# Tuning an antibody Fv against a high-potential iron-sulfur protein

The target is the high-potential iron-sulfur protein from Burkholderiales.

Target sequence: MEHSKISRRQLLIAPAALASSSLALAQNGPARVEEDSEQAQALGYRHDTLKVDAKKYPKHQAAQHCANCTFWQGKPNEPWAGCAMFGRKQIANAGWCQVWAKLPA

Starting Fv, numbered sequentially along each chain: VH: QVQLVQSGAEVKKPGASVKVSCKASGYTGNDFLMNWMRQAPGQGLEWMGWILELVGFPTYADKFQGRVTFTLDTSISTAYMELSRLRSDDTAVYYCARFGLKPEDLDKAKWGQGTLVTVSS VL: DVVMTQSPLSLPVTLGQPASISCRSSQSVQGYKGRNRLHWYLQKPGQSPQLLIYLASNRAWGVPDRFSGSGSGTDFTLKISRVEAEDVGVYYCMQDFWPQRTFGQGTKLEIK

In silico complex, binder last:
């Protein structure tokens, strides 16, 4: 495929033509939380619950993740969705933060 | 039990700022959101945002972004809401409300008594 | 962005009779496992609001069992089986599923 042809082929959607298109463009969807952002660090957020520092967050358990948290706003298998703790930004399905709370029965 | 006591009524001119305090007593823990709402005379409730007590991180309603600031002084269990560049349509009763984060704490919501802020020339 | 629409906005009720208040959201407030993040508040005359019902159907502590909540997704109802004089005030629904939390306009209940 021609070099500029990929740009033309994606001009209508532009998911690949824009750096981290899902992260930067409101028109193409909400930005994703950055793990090194002040908000993420304040909440101990990680995209992957298995990478959480359990010494810093002793109530963390590996079975806890965003998709089984009461604040998850997506469908069960969506890789990214909204969360009340992060405003309009999206968090990872397998992520975690220190305000994780299990849905009641 | 938990009580939220707010600072007294204020009269302000357009263009000024106001800072309302909300002191929590009778409670320990920090798994709560301190919310701020307002209610203009004869009108309904309007959400202004919250501050996460655990880490002092604020989230603002879009309408107030850029004009409102939430802070905490955990040493005296007090939350603050500051609204700048006041207009006459900012005249309202301002409420703090402490809502639980976890489902088992949702029935523990408490509201302050309200603070009337009047903005007039 | 989520608009909460209550009806009626004014609700005169004869003492001892039932009352019903509707709240409709412009988008679903239902999370997975069926949890509806919709709450009801009562603001009695001269008082701050107080929680009546949380998560659509759970009565807050101390709320009489004549109050009940129901509904799912976008349509919710608060019912009072027999209205008492102390029930006078303005009833609000509120959603906290979406990041911008929003209240309904309020329903003023008065004894007729």
């Amino acid at each position: 495929m021609e070099h500029s042809k990929i740009s033309r082929r994606q001009l209508l959607i532009a998911p690949a033509a824009l750096a981290s298109s899902s992260l930067a463009l409101a028109q193409n969807g909400p930005a994703r939380v950055e793990e090194d952002s002040e908000q993420a660090q304040a909440l101990g957020y990680r995209h992957d619950t298995l990478k959480v520092d359990a010494k810093k967050y002793p109530k963390h358990q590996a079975a806890q993740h965003c998709a089984n948290c009461t604040f998850w706003q997506g469908k069960p298998n969506e890789p990214w969705a909204g969360c009340a703790m992060f405003g309009r930004k999206q968090i990872a399905n397998a992520g975690w933060c220190q305000v994780w709370a299990k849905l009641p029965a | 039990q938990v009580q939220l006591v707010q600072s007294g009524a204020e009269v302000k001119k357009p263009g000024a700022s106001v800072k309302v305090s909300c002191k929590a007593s009778g409670y320990t823990g920090n798994d709560f959101l301190m919310n701020w709402m307002r209610q203009a005379p004869g009108q309904g409730l309007e959400w202004m945002g919250w501050i996460l007590e655990l880490v002092g991180f604020p989230t603002y309603a879009d309408k107030f972004q850029g004009r409102v600031t939430f802070t905490l002084d955990t040493s005296i269990s007090t939350a603050y809401m500051e609204l700048s560049r006041l207009r006459s349509d900012d005249t309202a009763v301002y409420y703090c409300a402490r809502f639980g984060l976890k489902p088992e704490d949702l029935d523990k919501a408490k509201w302050g008594q309200g603070t009337l802020v009047t903005v007039s020339s | 962005d989520v608009v909460m629409t209550q009806s009626p906005l004014s609700l005169p009720v004869t003492l001892g009779q039932p009352a019903s208040i509707s709240c409709r959201s412009s988008q679903s407030v239902q999370g997975y496992k069926g949890r509806n993040r919709l709450h009801w508040y009562l603001q009695k005359p001269g008082q701050s609001p107080q929680l009546l019902i949380y998560l659509a159907s759970n009565r807050a502590w101390g709320v009489p069992d004549r109050f009940s909540g129901s509904g799912s997704g976008t349509d919710f109802t608060l019912k009072i089986s027999r209205v008492e004089a102390e029930d006078v005030g303005v009833y609000y629904c509120m959603q906290d599923f979406w990041p911008q939390r929003t209240f309904g306009q309020g329903t003023k209940l008065e004894i007729k």

All structures and binding changes described here are computational predictions rather than experimental observations.

## The light chain's first and third loops

Round 1 makes light P99F in CDR-L3, and the design is predicted to bind far more tightly. The starting Fv cannot be placed reliably on the target, whereas light Phe99 rests against Gly87 and Arg88 in a target loop. Glycine leaves its backbone exposed, which may suit a flat ring, although removing proline could also reshape CDR-L3. This variant becomes the template, the best design so far and the base for further edits.

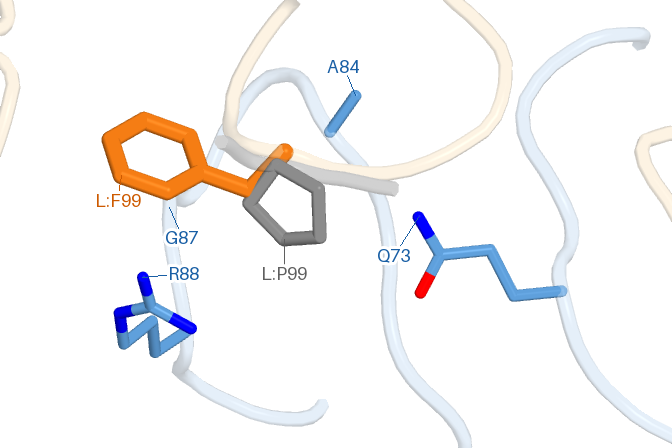
Light P99F near target Ala84, Gly87 and Arg88, with the old side chain in gray, the new one in orange and target residues in blue. Dashes in these pictures mark polar contacts in a single prediction; the discussion ignores those that don't recur across predictions.

Round 2 tries light R35V in CDR-L1, and predicted affinity hardly moves. Arginine lies against target Pro104 and hydrogen-bonds to the backbone of target Ala105. Valine loses that bond but touches target Leu103 and Pro104, while light Tyr32 and Lys33 also reach that leucine. The added packing may offset the lost bond. The template keeps arginine.

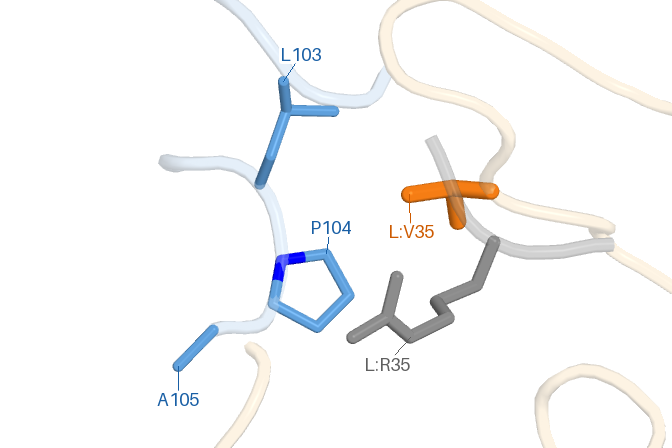
Light R35V beside target Leu103, Pro104 and Ala105.

In round 3, light F99E is computed to be strongly unfavorable. Glutamate still meets target Gly87 and Arg88 and even forms a salt bridge with the arginine. That charge pair apparently cannot repay the loss of the ring and the cost of stripping water from a carboxylate. Phenylalanine stays.

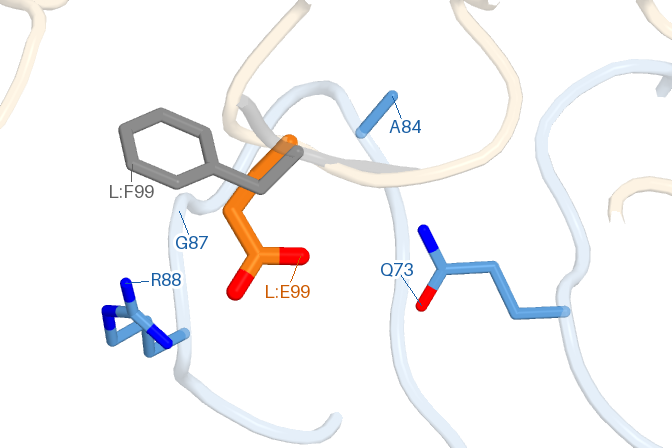
Light F99E near target Ala84, Gly87 and Arg88.

Round 4 moves next door with light W98N, which is expected to reduce affinity. Tryptophan leans on target Gln73, while asparagine only grazes target Gln73 and Ala84. Farther away, heavy Leu52 loses target Leu43 and light Leu55 loses target Pro104, so the smaller side chain may let the whole Fv shift. The edit is dropped.

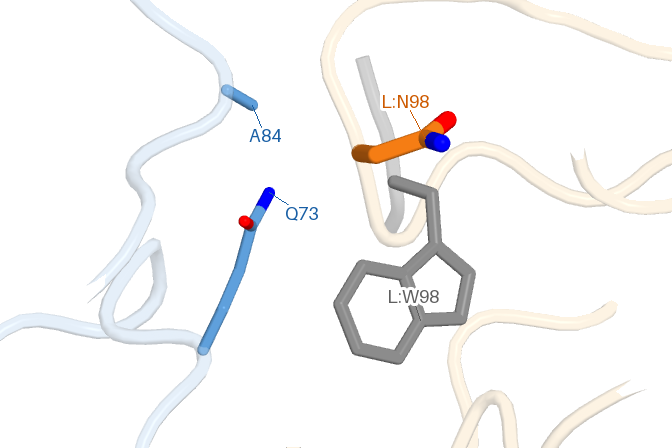
Light W98N beside target Gln73 and Ala84.

## The heavy-chain loops and CDR-L1

Round 5 pairs heavy L52I in CDR-H2 with light Y32L in CDR-L1, and the modelled interface improves. Heavy Ile52 keeps target Leu43 but gives up target Met85 and Val99. Light Tyr32 touches only target Pro76, whereas leucine also reaches target Asn68, Trp72 and Leu103. Nearby, light Lys33, Arg35 and Arg37 gain contacts too. Leucine may fit this largely nonpolar patch more snugly, but neither edit is tested alone, so neither can take the credit. Both enter the template.

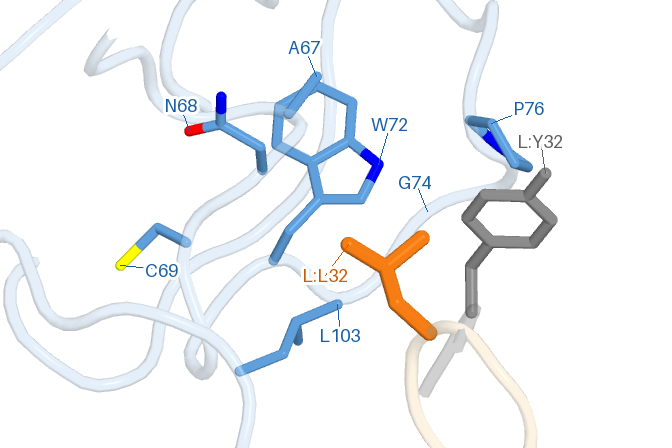
Light Y32L among target Asn68, Trp72, Pro76 and Leu103.

Round 6 combines heavy N30D in CDR-H1 with heavy W50K in CDR-H2, and the pair is computed to be neutral. Heavy Asn30 has no stable partner, while aspartate forms a salt bridge with target Lys59. Heavy Trp50 covers target Ala84 and Met85; lysine keeps the methionine contact and hydrogen-bonds to the alanine's backbone. These polar gains may just balance the missing ring, and neither edit is kept.

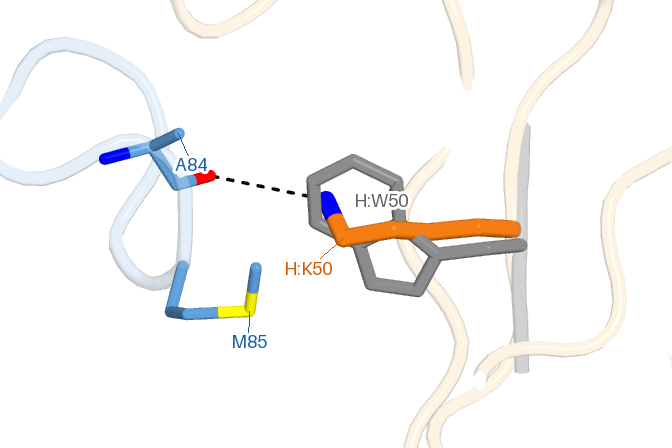
Heavy W50K beside target Ala84 and Met85.

In round 7, heavy A109V in CDR-H3 leaves predicted binding about the same. Neither side chain holds a contact with the target, and the few shifts elsewhere appear to matter little overall. Alanine remains.

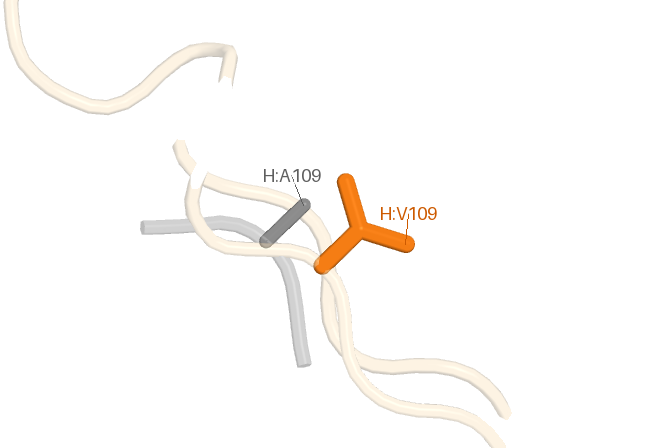
Heavy A109V, with no target residue close enough to draw.

Round 8 brings heavy W50Q together with heavy L101M in CDR-H3, with no clear change in expected affinity. Glutamine merely brushes target Met85, giving up tryptophan's packing there and on target Ala84. Heavy Met101 retains leucine's contacts with target Phe71 and Val99 but loses target Met85. Heavy Ile52 now reaches that residue, perhaps compensating. The template is unchanged.

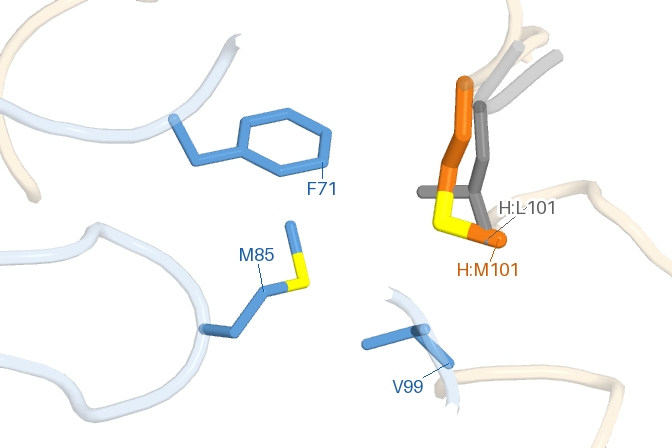
Heavy L101M among target Phe71, Met85 and Val99.

## The target's helix and the loop around its Thr70

Round 9 tests heavy F57Q in CDR-H2, and the modelled interface is about as good as before. Phenylalanine lies along target Glu38, Gln39 and Ala42, while glutamine touches only the alanine. The ring's wider coverage of this helix seems to add little. The edit is not carried forward.

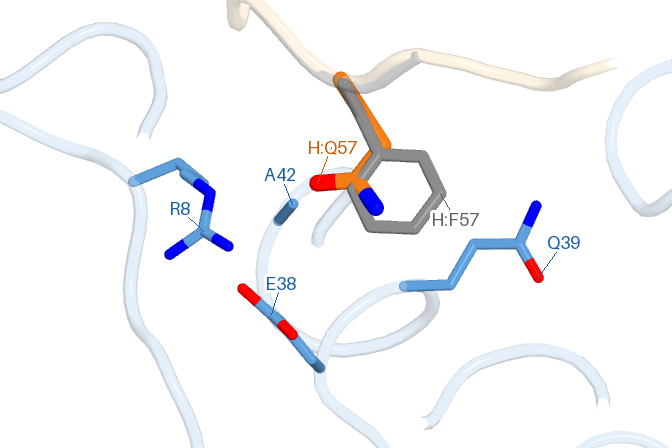
Heavy F57Q near target Glu38, Gln39 and Ala42, with the old binder laid onto the new pose.

With light R37L in CDR-L1, the round 10 design is predicted to bind more weakly. Arginine hydrogen-bonds to target Thr70 and lies against target Phe71, whereas leucine makes no lasting contact. Light Arg35 takes over the bond to the threonine but gives up its own to the backbone of target Pro104. The position probably needs arginine's reach and polar tip, and the template retains it.

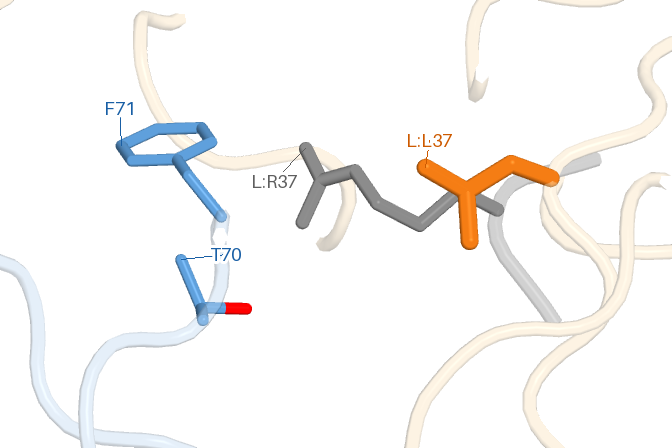
Light R37L beside target Thr70 and Phe71.

Round 11 returns to the helix with heavy F57H, which is expected neither to help nor to hurt. Histidine keeps target Gln39 and Ala42 and loses target Glu38. As with glutamine, a smaller footprint seems sufficient. The template keeps phenylalanine.

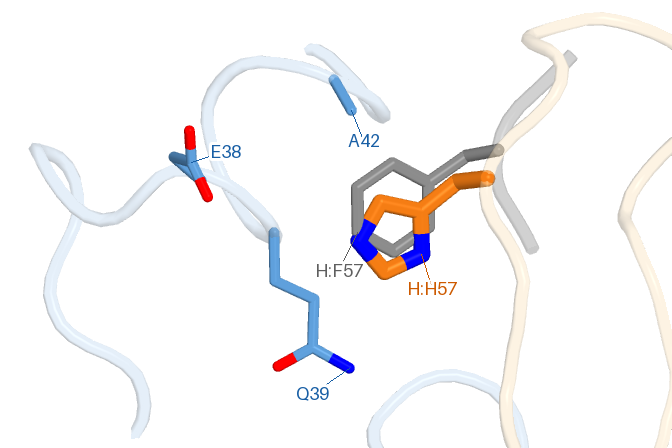
Heavy F57H beside target Glu38, Gln39 and Ala42.

## Around target Trp72 and Met85

Round 12 combines light L32V and light F99M, and the modelled interface deteriorates. The shorter valine holds target Trp72 and Leu103 but loses target Asn68 and Pro76. Methionine keeps target Gly87 and trades target Arg88 for Ala84. The salt bridge from light Asp1 to target Arg88 also disappears, along with some heavy-chain packing on target Ala84 and Met85. Either edit, or both, could be responsible, and neither is kept.

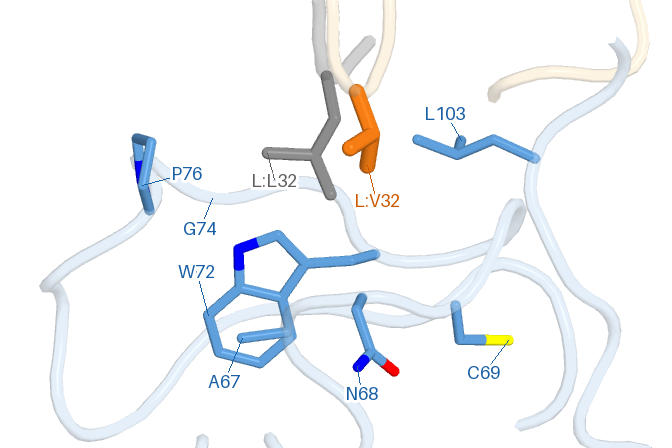
Light L32V among target Asn68, Trp72, Pro76 and Leu103.

In round 13, heavy L33F in CDR-H1 is computed to make little difference. Both side chains rest on target Met85, and the larger ring finds no additional partner. Leucine stays.

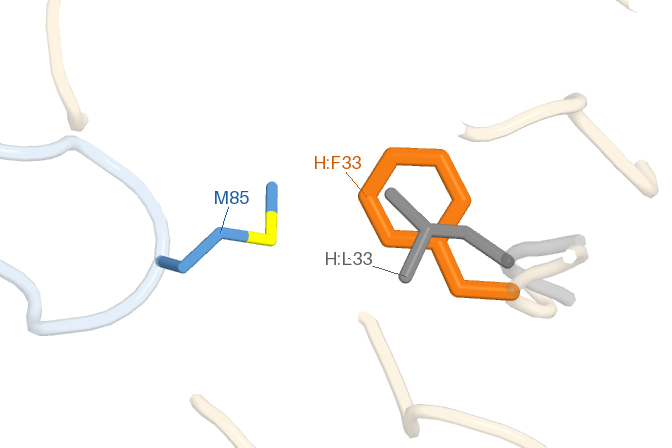
Heavy L33F beside target Met85.

## CDR-L3 and CDR-H2

Round 14 makes light F97L, and predicted affinity holds level. Both residues sit against target Gln73 and hydrogen-bond to it through their own backbone, an interaction that needs no ring. The template stays as it is.

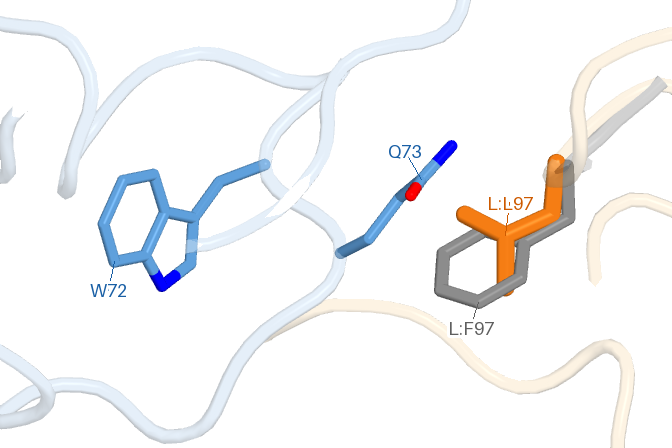
Light F97L near target Trp72 and Gln73, with the old binder laid onto the new pose.

Light W98Y, in round 15, is predicted to bind about as tightly as the template. Tyrosine replaces tryptophan's packing on target Gln73 with glancing contacts to target Gln73 and Ala84. Asparagine does the same in round 4 yet fares worse, so these contacts do not explain the difference. An aromatic ring may help support the loop's shape. Tryptophan is retained.

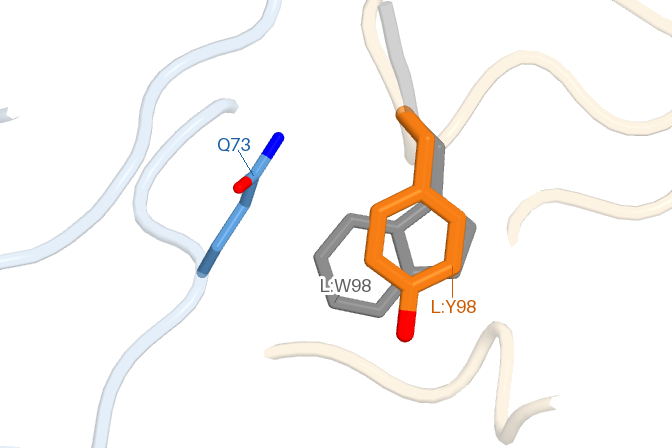
Light W98Y beside target Gln73.

Round 16 tries heavy V55I in CDR-H2, with essentially no effect on modelled binding. Valine touches target Gln98, while isoleucine meets target Ala42 and Leu43 instead, and heavy Ile52 loses that leucine. This looks like an even exchange of packing, and valine stays.

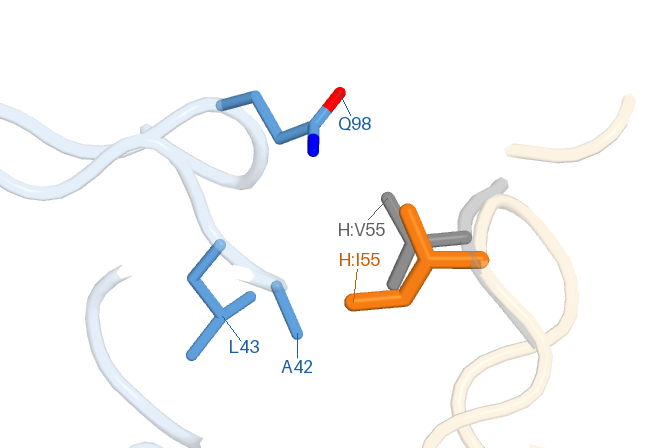
Heavy V55I near target Ala42, Leu43 and Gln98.

Round 17 introduces light Q100P in CDR-L3, which is expected to enhance affinity. Glutamine and proline both only skim target Arg88, but their neighbors gain contacts: light Phe97 with target Trp72, and light Phe99 with target Ala84. Proline restricts the backbone and may hold the loop in a shape that presents both rings well. The edit joins the template.

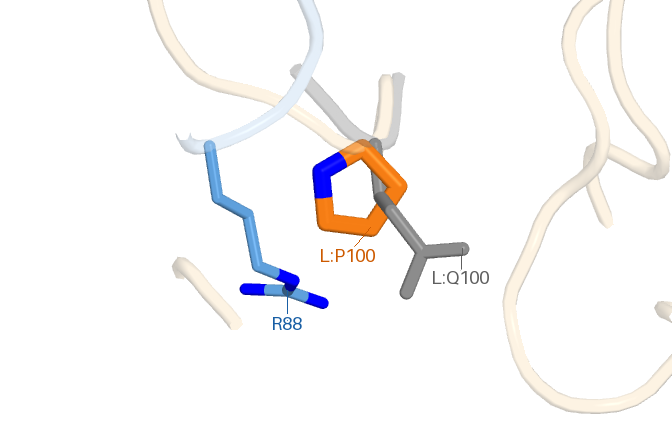
Light Q100P beside target Arg88.

## What this target wants from a binder

The best design overall carries heavy L52I and light Y32L, P99F and Q100P, and is predicted to bind far more tightly than the start, in a confidently modelled pose.

Final Fv: VH: QVQLVQSGAEVKKPGASVKVSCKASGYTGNDFLMNWMRQAPGQGLEWMGWIIELVGFPTYADKFQGRVTFTLDTSISTAYMELSRLRSDDTAVYYCARFGLKPEDLDKAKWGQGTLVTVSS VL: DVVMTQSPLSLPVTLGQPASISCRSSQSVQGLKGRNRLHWYLQKPGQSPQLLIYLASNRAWGVPDRFSGSGSGTDFTLKISRVEAEDVGVYYCMQDFWFPRTFGQGTKLEIK

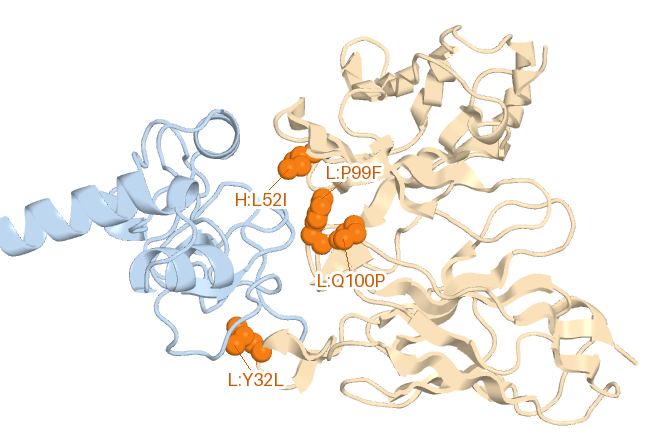
The final complex, with the target in pale blue, the binder in pale orange and side chains that differ from the start as orange spheres.

The predictions show their clearest preferences on the light chain. In CDR-L3, they favor phenylalanine at 99 against target Ala84, Gly87 and Arg88, flanked by an aromatic residue at 98 and proline at 100. In CDR-L1, they favor arginine at 37, reaching target Thr70 and Phe71. Light Leu32, beside target Trp72 and Leu103, is favored together with heavy Ile52, though their separate contributions are unknown.

The heavy chain supplies mostly nonpolar side chains to the target's helix and to target Phe71, Met85 and Val99. It appears more tolerant, since the variants tried at heavy 33, 50, 55, 57 and 101 leave predicted affinity about level.

The predictions argue against proline or glutamate at light 99, asparagine at light 98, leucine at light 37, and the pairing of light Val32 with light Met99. Neither variant that adds a salt bridge improves computed binding, so the results favor close packing and a well-shaped CDR-L3 over extra charge pairs.